# Nanobody substitutions at the interface with ribosomal protein L13

The target is 50S ribosomal protein L13 from Cyanidiaceae: MLINAKDEILGRLASRVVKTLLTQSVTCIEIVQANQIQVTGNKYKNKSYRRHSGRPGGMKIRYFYQIGGKRALEHAIKGMLPKGVKGRQLWRKIRIEA

The starting nanobody, numbered sequentially rather than by an antibody scheme: QVQLVETGGGLVQAGGSLRLSCVASGGTSNIPIMGWFRQAPGKERDFVAGIEIRSGNTYYQDSVKGRFTISRDNAKNTVYLQMNSLKPEDTAVYYCKARVIDEARGGEAVPVWGRGTLVTVSS

Co-folded model of the target and the binder:
């Protein structure tokens, strides 16, 4: 399944992708033009994103304007997937291209 | 391993047409998605067109809708990009991409890229 992210609203697209994975038998989902995804204006300025490097002192906080649409979409989808093995298996089916 | 080879690039005048071909080989039974990306000098690689192999559903970036057509010949494991009404801004290296299901990695969908073919559109 191929999805064009251009002009889509971040939260709405992420929810649709997760719903598709949970309700349909799909081999993979590829999302293209992810850096042209839209976010709501108020949440855009206040949304923060965290990245852990796996090393001491590695926690980083970044805002949407620093990480871009691809990373923000990855974060949103990961947060909506089931925790544990099922969520990790579903994540393997998703590929996001800028 | 799946390998992709692009052909059909070249020099063409604005308003002209080209047809790109991408032949997939080497264990091609598990390729759900193929498509085309392009990279102009000094720019990031950009999506052009894609096709879902089983459904035949096609996808295009807005700037090429109505001018470009992606298609597949299932018997030849080949994907085509018919490019009509070419513009100088279409000048780029065009890359074929396949999404391949890797059974050795638990069914993970992995990308395979071709080497690219240069398309130059002169005014």

Nothing here is measured in a lab: the structures are computed, and each effect is predicted from the modelled interface.

## CDR1 and CDR3 near target C28 and R95

Design 1 changes I to P at position 33, in CDR1. The prediction is that this probably leaves the binder holding the target far less tightly. I33 rests against target M1, L2 and C28, a hydrophobic patch well suited to isoleucine, and with proline the model finds no reliable binding mode. Proline has less reach and constrains the backbone, so both packing and loop shape may suffer. The starting sequence stays as the template, meaning the best design so far, on which the next is built.

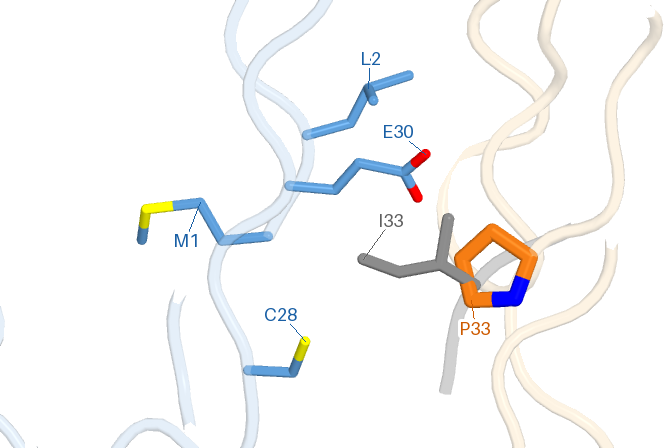
I to P at position 33 near target M1, L2, C28 and E30, with the old side chain gray, the new one orange and target residues blue. In every panel, a dashed line is a polar contact in that particular model; the description keeps to bonds found in a majority of the models.

Design 2 changes P to R at position 32, Y to H at 59 and E to V at 108. Together, these substitutions in the binding loops are predicted to favor binding. R32 touches target C28 as proline did, and H59 keeps tyrosine's packing and hydrogen bond to the backbone of target L2. V108 gives up a salt bridge with target R95 and only grazes R92 and R95. Binder E52 gains packing on target L2, while binder F37 loses it on target E97. These contacts don't readily explain the gain. All three substitutions enter the template.

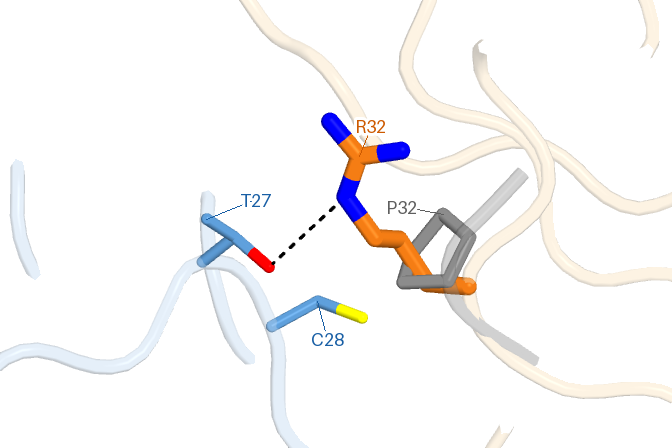
P to R at position 32, beside target T27 and C28.

Design 3 changes P to S at position 111, in CDR3. By the model's reckoning, this variant is a stronger binder than the template. P111 has no lasting contact and serine merely brushes target R95, but other residues shift. Binder I33 and F37 pick up packing on target C28 and E97, respectively. Binder R99 loses its salt bridges to target E30 and E97, and binder K97 replaces it as the positive charge near target R95. Removing proline may let the loop settle differently. S111 is carried forward.

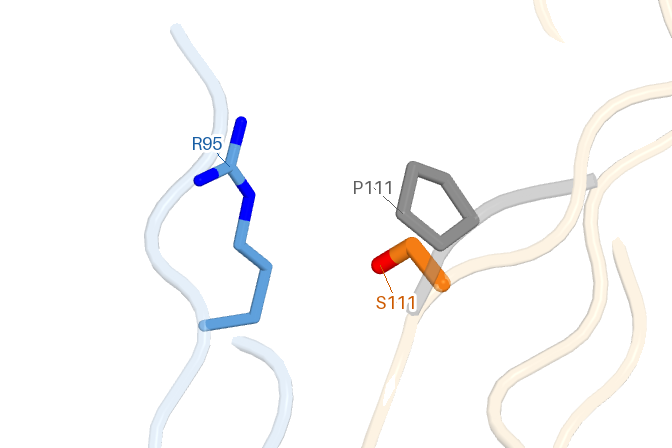
P to S at position 111, next to target R95.

## CDR2 and the CDR3 contacts with target T27 to E30

Design 4 changes G to R at position 50, I to A at 101 and A to V at 109. Per the model, binding moves sharply downward, with no dependable placement on the target. In the template, G50 just reaches target L2, I101 lies against target T27, and A109 skims target T27, C28, R92 and K93. Arginine and valine may crowd these sites while alanine removes packing, but the effects can't be separated. None is kept.

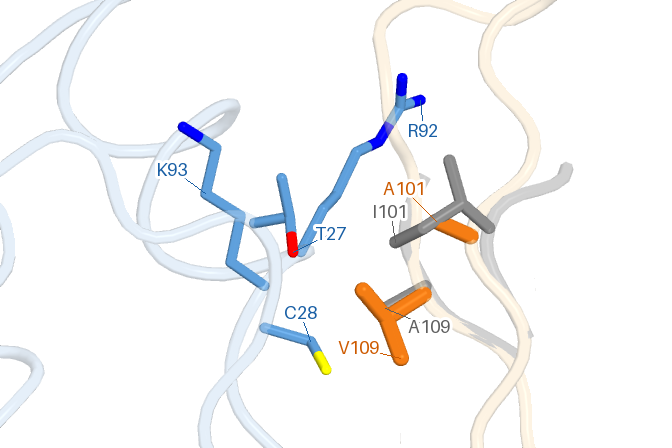
A to V at position 109 and I to A at 101, laid onto the template's pose near target T27, C28, R92 and K93.

Design 5 changes I to P at position 51, E to N at 52 and R to G at 99. Assessed for binding to the target, it is predicted to be far weaker than the template, which stays. I51 hardly meets target L2, but E52 packs against target M1 and L2 and hydrogen-bonds to the L2 backbone, and R99 lies across target E30 and R95. No convincing complex emerges, perhaps because two contact side chains shrink while proline distorts the strand entering CDR2.

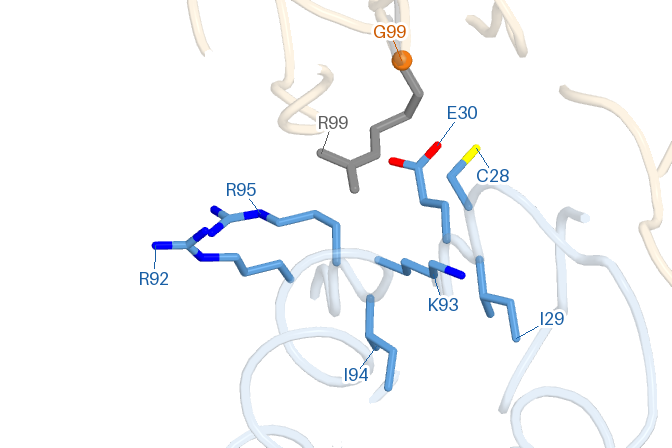
R to G at position 99, laid onto the template's pose near target C28, E30 and R95.

Design 6 changes M to T at position 34, R to L at 99 and I to V at 101. The set appears beneficial to predicted binding. Position 34 makes no steady contact either way. L99 keeps arginine's packing on target E30 and R95 and adds C28, while V101 touches target C28 as well as T27. Binder A109 now packs against target K93 and makes backbone hydrogen bonds to R92 and R95, although binder I33 loses target C28 and H59 loses its hydrogen bond.

With R99's salt bridges already gone, leucine plausibly suits this site: it can cover cysteine and the carbon stems of charged residues without putting a positive charge beside target R95. No substitution is isolated, however, and all three join the template.

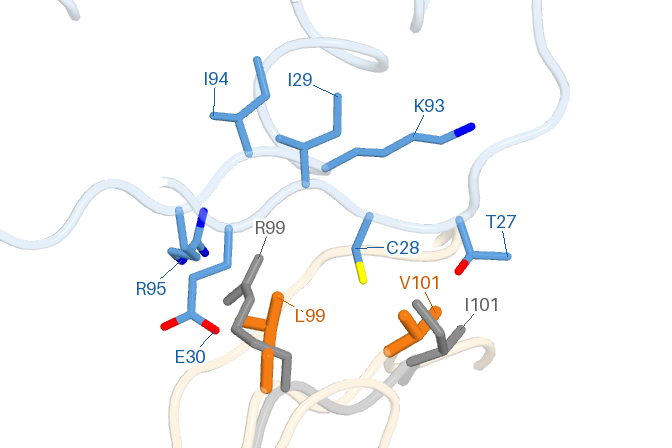
R to L at position 99 and I to V at 101, with target T27, C28, E30 and R95.

## The interface rim in CDR2 and CDR3

Design 7 changes I to L at position 53, R to L at 54 and V to L at 100. In the model, these probably leave the binder holding the target about as tightly. None of the three positions has a steady target contact before or after. Binder K97 gains packing on target E97, to no evident benefit, and the template is unchanged.

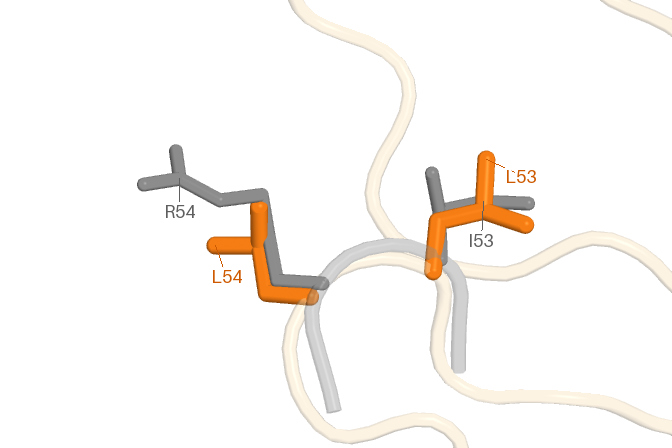
I to L at position 53 and R to L at 54, with no target residue close enough to draw.

Design 8 changes only R to L at position 54. This CDR2 substitution has an essentially neutral influence on predicted binding. Neither side chain engages the target, which is presumably why removing a charge matters so little. The template keeps R54.

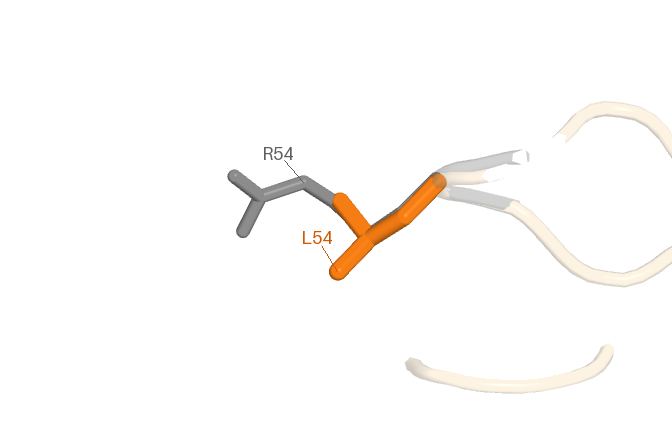
R to L at position 54, with no target residue in drawing range.

## Contacts with the two ends of the target chain

Design 9 changes I to L at position 33, G to R at 50 and V to K at 108. By the model's reckoning, this is a far weaker binder than the template, and it is set aside. It has no trustworthy pose, so only the old contacts offer clues. Leucine reshapes the side chain that fits target M1 and L2, and lysine brings a positive charge to where V108 leans on target R92. Arginine at 50, shared with design 4, may again lack room beside target L2.

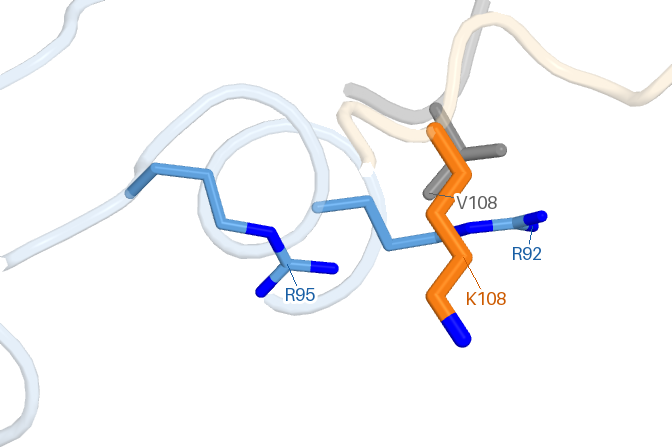
V to K at position 108, near target R92 and R95.

Design 10 changes R to A at position 32, H to Y at 59 and A to P at 109. Per the model, binding moves downward, so the template stands. A32 scarcely reaches target C28, where arginine packed, while Y59 still sits on target L2. P109 packs against target C28, K93 and R95 and keeps the hydrogen bond to R95, but loses the backbone pairing with R92, as might be expected of a residue with no amide hydrogen. Binder E52, K97 and V101 also shed some packing. Any of these losses could contribute.

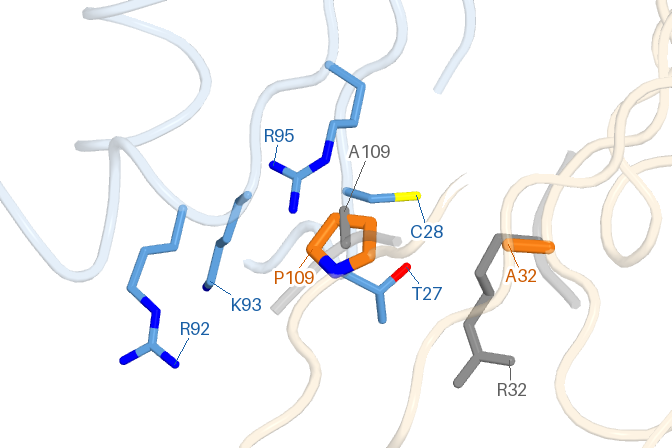
A to P at position 109 and R to A at 32, with target T27, C28, R92, K93 and R95.

Design 11 changes G to P at position 50, K to Y at 97 and R to K at 105. Its computed binding to the target is far weaker than the template's, with no credible docking, and it is dropped. Binder K97 forms salt bridges with both target E30 and target E97, which tyrosine cannot replace. Proline may also strain the backbone near target L2. The swap at 105, which has a backbone hydrogen bond to target R92, looks milder but isn't tested alone.

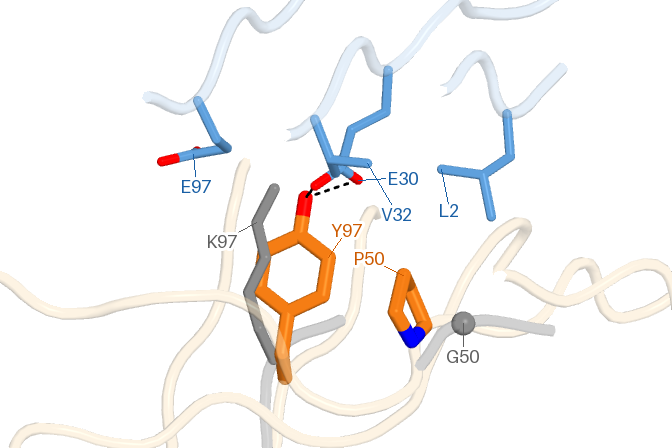
K to Y at position 97 and G to P at 50, near target L2, E30, V32 and E97.

Design 12 changes E to Y at position 52, R to Q at 105 and V to W at 110. The combination appears highly detrimental to predicted binding and isn't kept. In the template, E52 engages target M1 and L2, R105 hydrogen-bonds to target R92, and V110 lightly touches target R95. Two large aromatic side chains may be hard to accommodate, but the model can't place the variant with confidence, so the cause stays open.

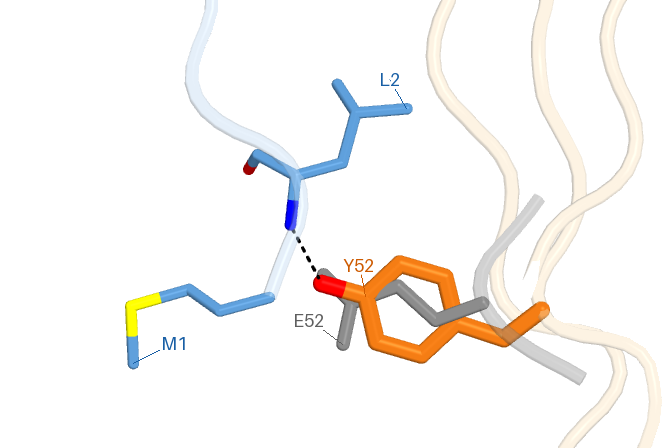
E to Y at position 52, beside target M1 and L2.

## The CDR2 tip and the length of CDR3

Design 13 changes S to N at position 55. Going by the prediction, this probably leaves binding about as tight as before. Both residues are small and polar, and neither holds a contact with the target, consistent with a position outside the interface. S55 stays.

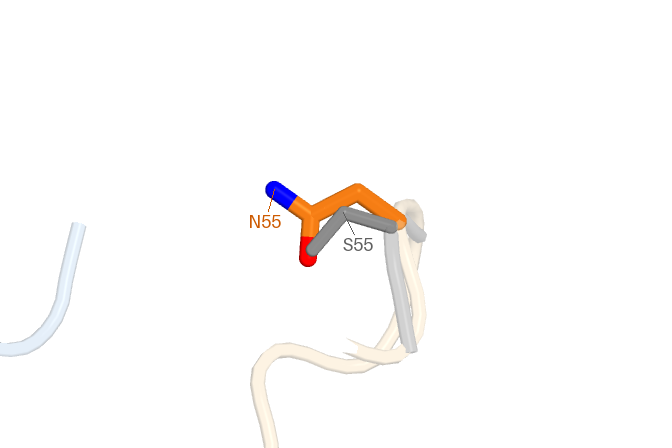
S to N at position 55, with no target residue near enough to show.

Design 14 changes R to Y at position 105, A to Q at 109 and S to N at 111. These CDR3 substitutions strongly disfavor predicted binding, and none is adopted. Y105 loses arginine's backbone hydrogen bond to target R92. Q109 packs against target C28, K93 and R95, and trades alanine's backbone pairing with R92 for side-chain bonds to the R92 and K93 backbone. N111 turns a glancing contact with target E97 into a hydrogen bond.

Meanwhile, binder I33 comes off target M1, and binder K97 and L99 lose packing on target E30. One reading is that the larger side chains gain polar contacts at the expense of the central fit.

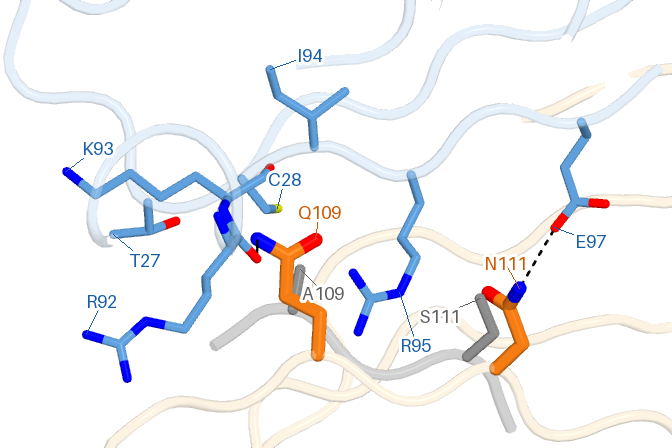
A to Q at position 109 and S to N at 111, with target C28, R92, K93, R95 and E97.

Design 15 changes only V to L at position 100. By the model's reckoning, the variant is about as good a binder as the template, which keeps valine. Neither residue has a steady contact, although binder L99 and V101 on either side do, suggesting that this side chain faces away. As in design 7, binder K97 gains packing on target E97.

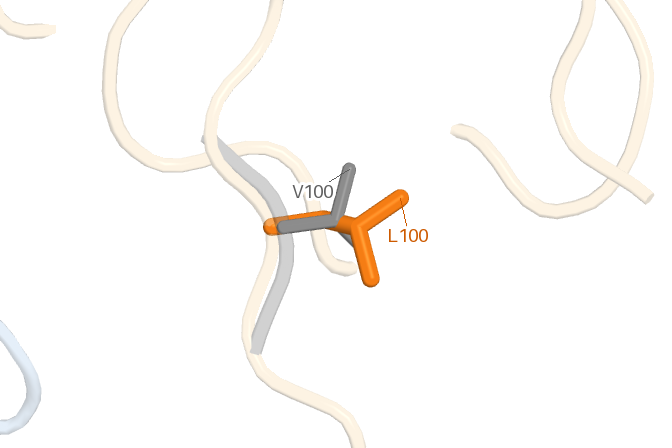
V to L at position 100, with no target residue close enough to appear.

## The face spanning target M1, L2, C28 and E30

Design 16 changes I to Y at position 33, L to F at 99 and V to T at 110. Per the model, binding falls steeply and no well-defined complex forms, so the template remains. I33 covers target M1 and L2, L99 fits among target C28, E30 and R95, and V110 only grazes R95. Rigid aromatic rings may be too bulky for the two aliphatic sites, though neither is tested separately.

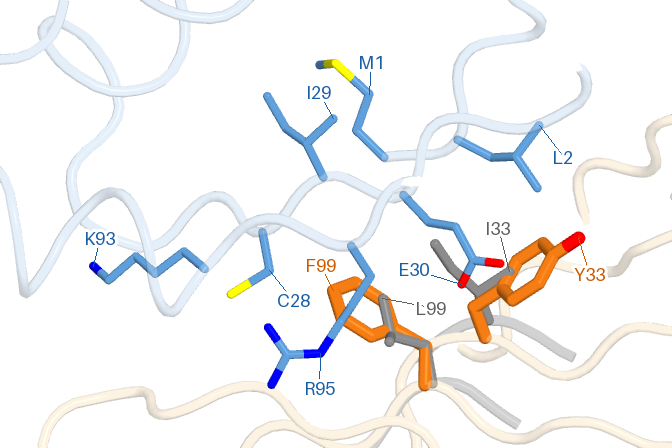
L to F at position 99 and I to Y at 33, with target M1, L2, C28, E30 and R95.

Design 17 changes R to K at position 32, G to D at 50 and L to Q at 99. Judged on binding to the target, it is computed to be far weaker than the template and is discarded, with no reliable pose to inspect. Lysine retains the charge beside target C28. Aspartate, however, adds bulk and charge next to hydrophobic target L2, and glutamine puts a polar amide where leucine covers target C28, E30 and R95. Those two seem the likelier causes.

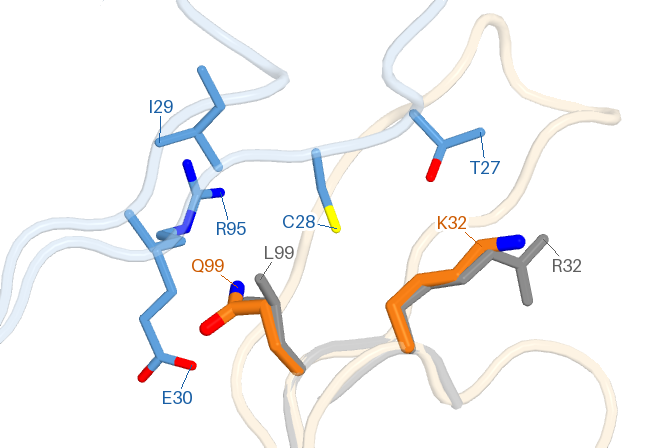
L to Q at position 99 and R to K at 32, laid onto the template's pose near target T27, C28, E30 and R95.

Design 18 changes E to Y at position 52, H to F at 59 and G to E at 107. The set appears very detrimental to predicted binding and isn't carried forward. Y52 keeps glutamate's packing on target M1 and L2 and its hydrogen bond, and F59 still rests on L2. E107 even forms a salt bridge with target K93, which glycine only skimmed. Binder V101 loses target T27, but new hydrogen bonds form elsewhere. The contacts don't explain so large a drop.

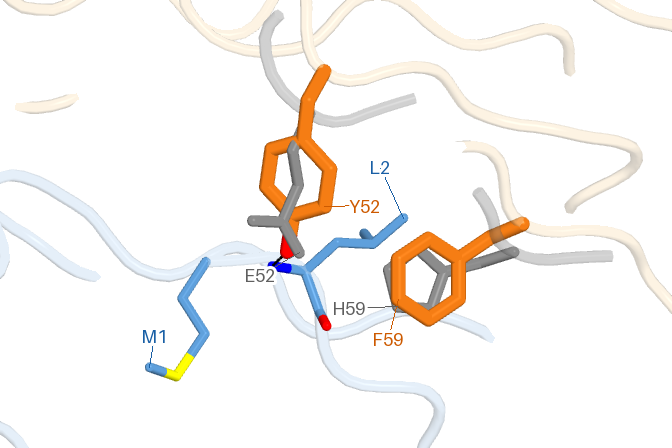
E to Y at position 52 and H to F at 59, beside target M1 and L2.

Design 19 changes K to N at position 97, G to Q at 107 and S to L at 111. As modelled, this probably leaves the binder attached far less tightly, and in a different pose. N97 now meets target Y65, Q107 pairs with the backbone of target G41, and L111 lies on target F64, Y65 and G68. G107 and S111 make only light contacts in the template, so losing K97's salt bridges to target E30 and E97 may be what releases the original site. The template stands.

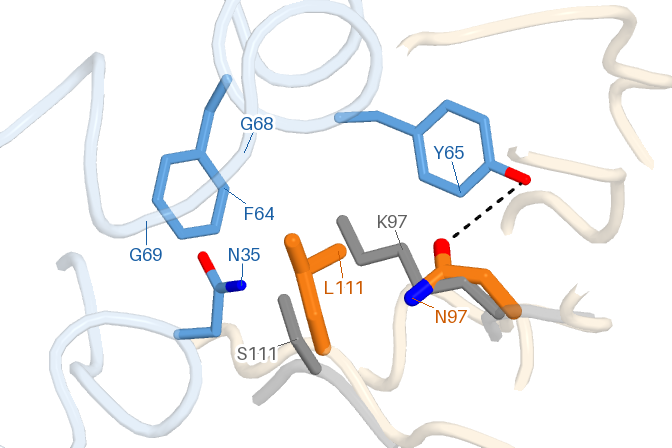
S to L at position 111 and K to N at 97, with the old binder laid onto the new pose near target N35, F64, Y65, G68 and G69.

## The whole interface

The best design overall is design 6, which also carries the substitutions of designs 2 and 3. It differs from the start at R32, T34, H59, L99, V101, V108 and S111, and is predicted to bind far better, through a confidently modelled interface.

Its sequence: QVQLVETGGGLVQAGGSLRLSCVASGGTSNIRITGWFRQAPGKERDFVAGIEIRSGNTHYQDSVKGRFTISRDNAKNTVYLQMNSLKPEDTAVYYCKALVVDEARGGVAVSVWGRGTLVTVSS

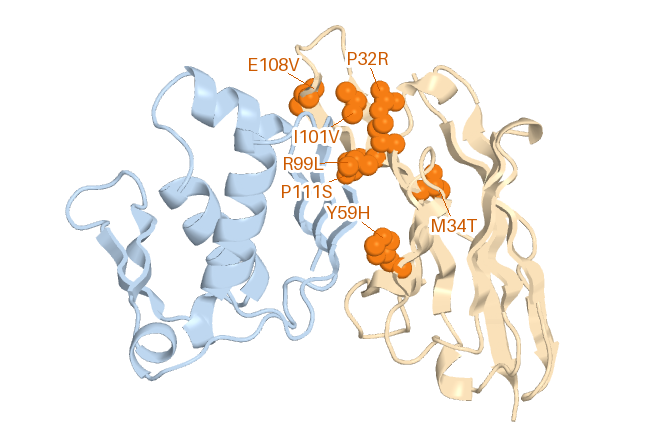
The final complex, with the target pale blue, the binder pale orange and side chains that differ from the start as orange spheres.

The predictions favor a binder that covers target M1, L2, T27 and C28 with medium-sized aliphatic side chains: isoleucine at 33, leucine at 99 and valine at 101. Binder R32 adds packing on target C28, while E52 and H59 sit against target L2, with E52 bonding to its backbone. Alongside this patch, they favor lysine at 97 to pair with target E30 and E97, and a small alanine at 109 whose backbone can bond to target R92 and R95. Serine is preferred to proline at 111, the only gain traced to a single substitution. Framework residues F37, F47 and D62, never varied, complete the interface at target E97, V32 and Q33, and K6, respectively.

The predictions argue against proline at 33. Less directly, since the evidence comes from combined substitutions, they also argue against replacing G50, E52 or K97, enlarging A109, or putting aromatic rings at 33 and 99. The substitutions tried at 53, 54, 55 and 100 make little predicted difference. Extra hydrogen bonds or salt bridges are no guarantee of improvement here: the predictions favor keeping the compact hydrophobic fit, the lysine's charge pairing and the CDR3 backbone bonds together.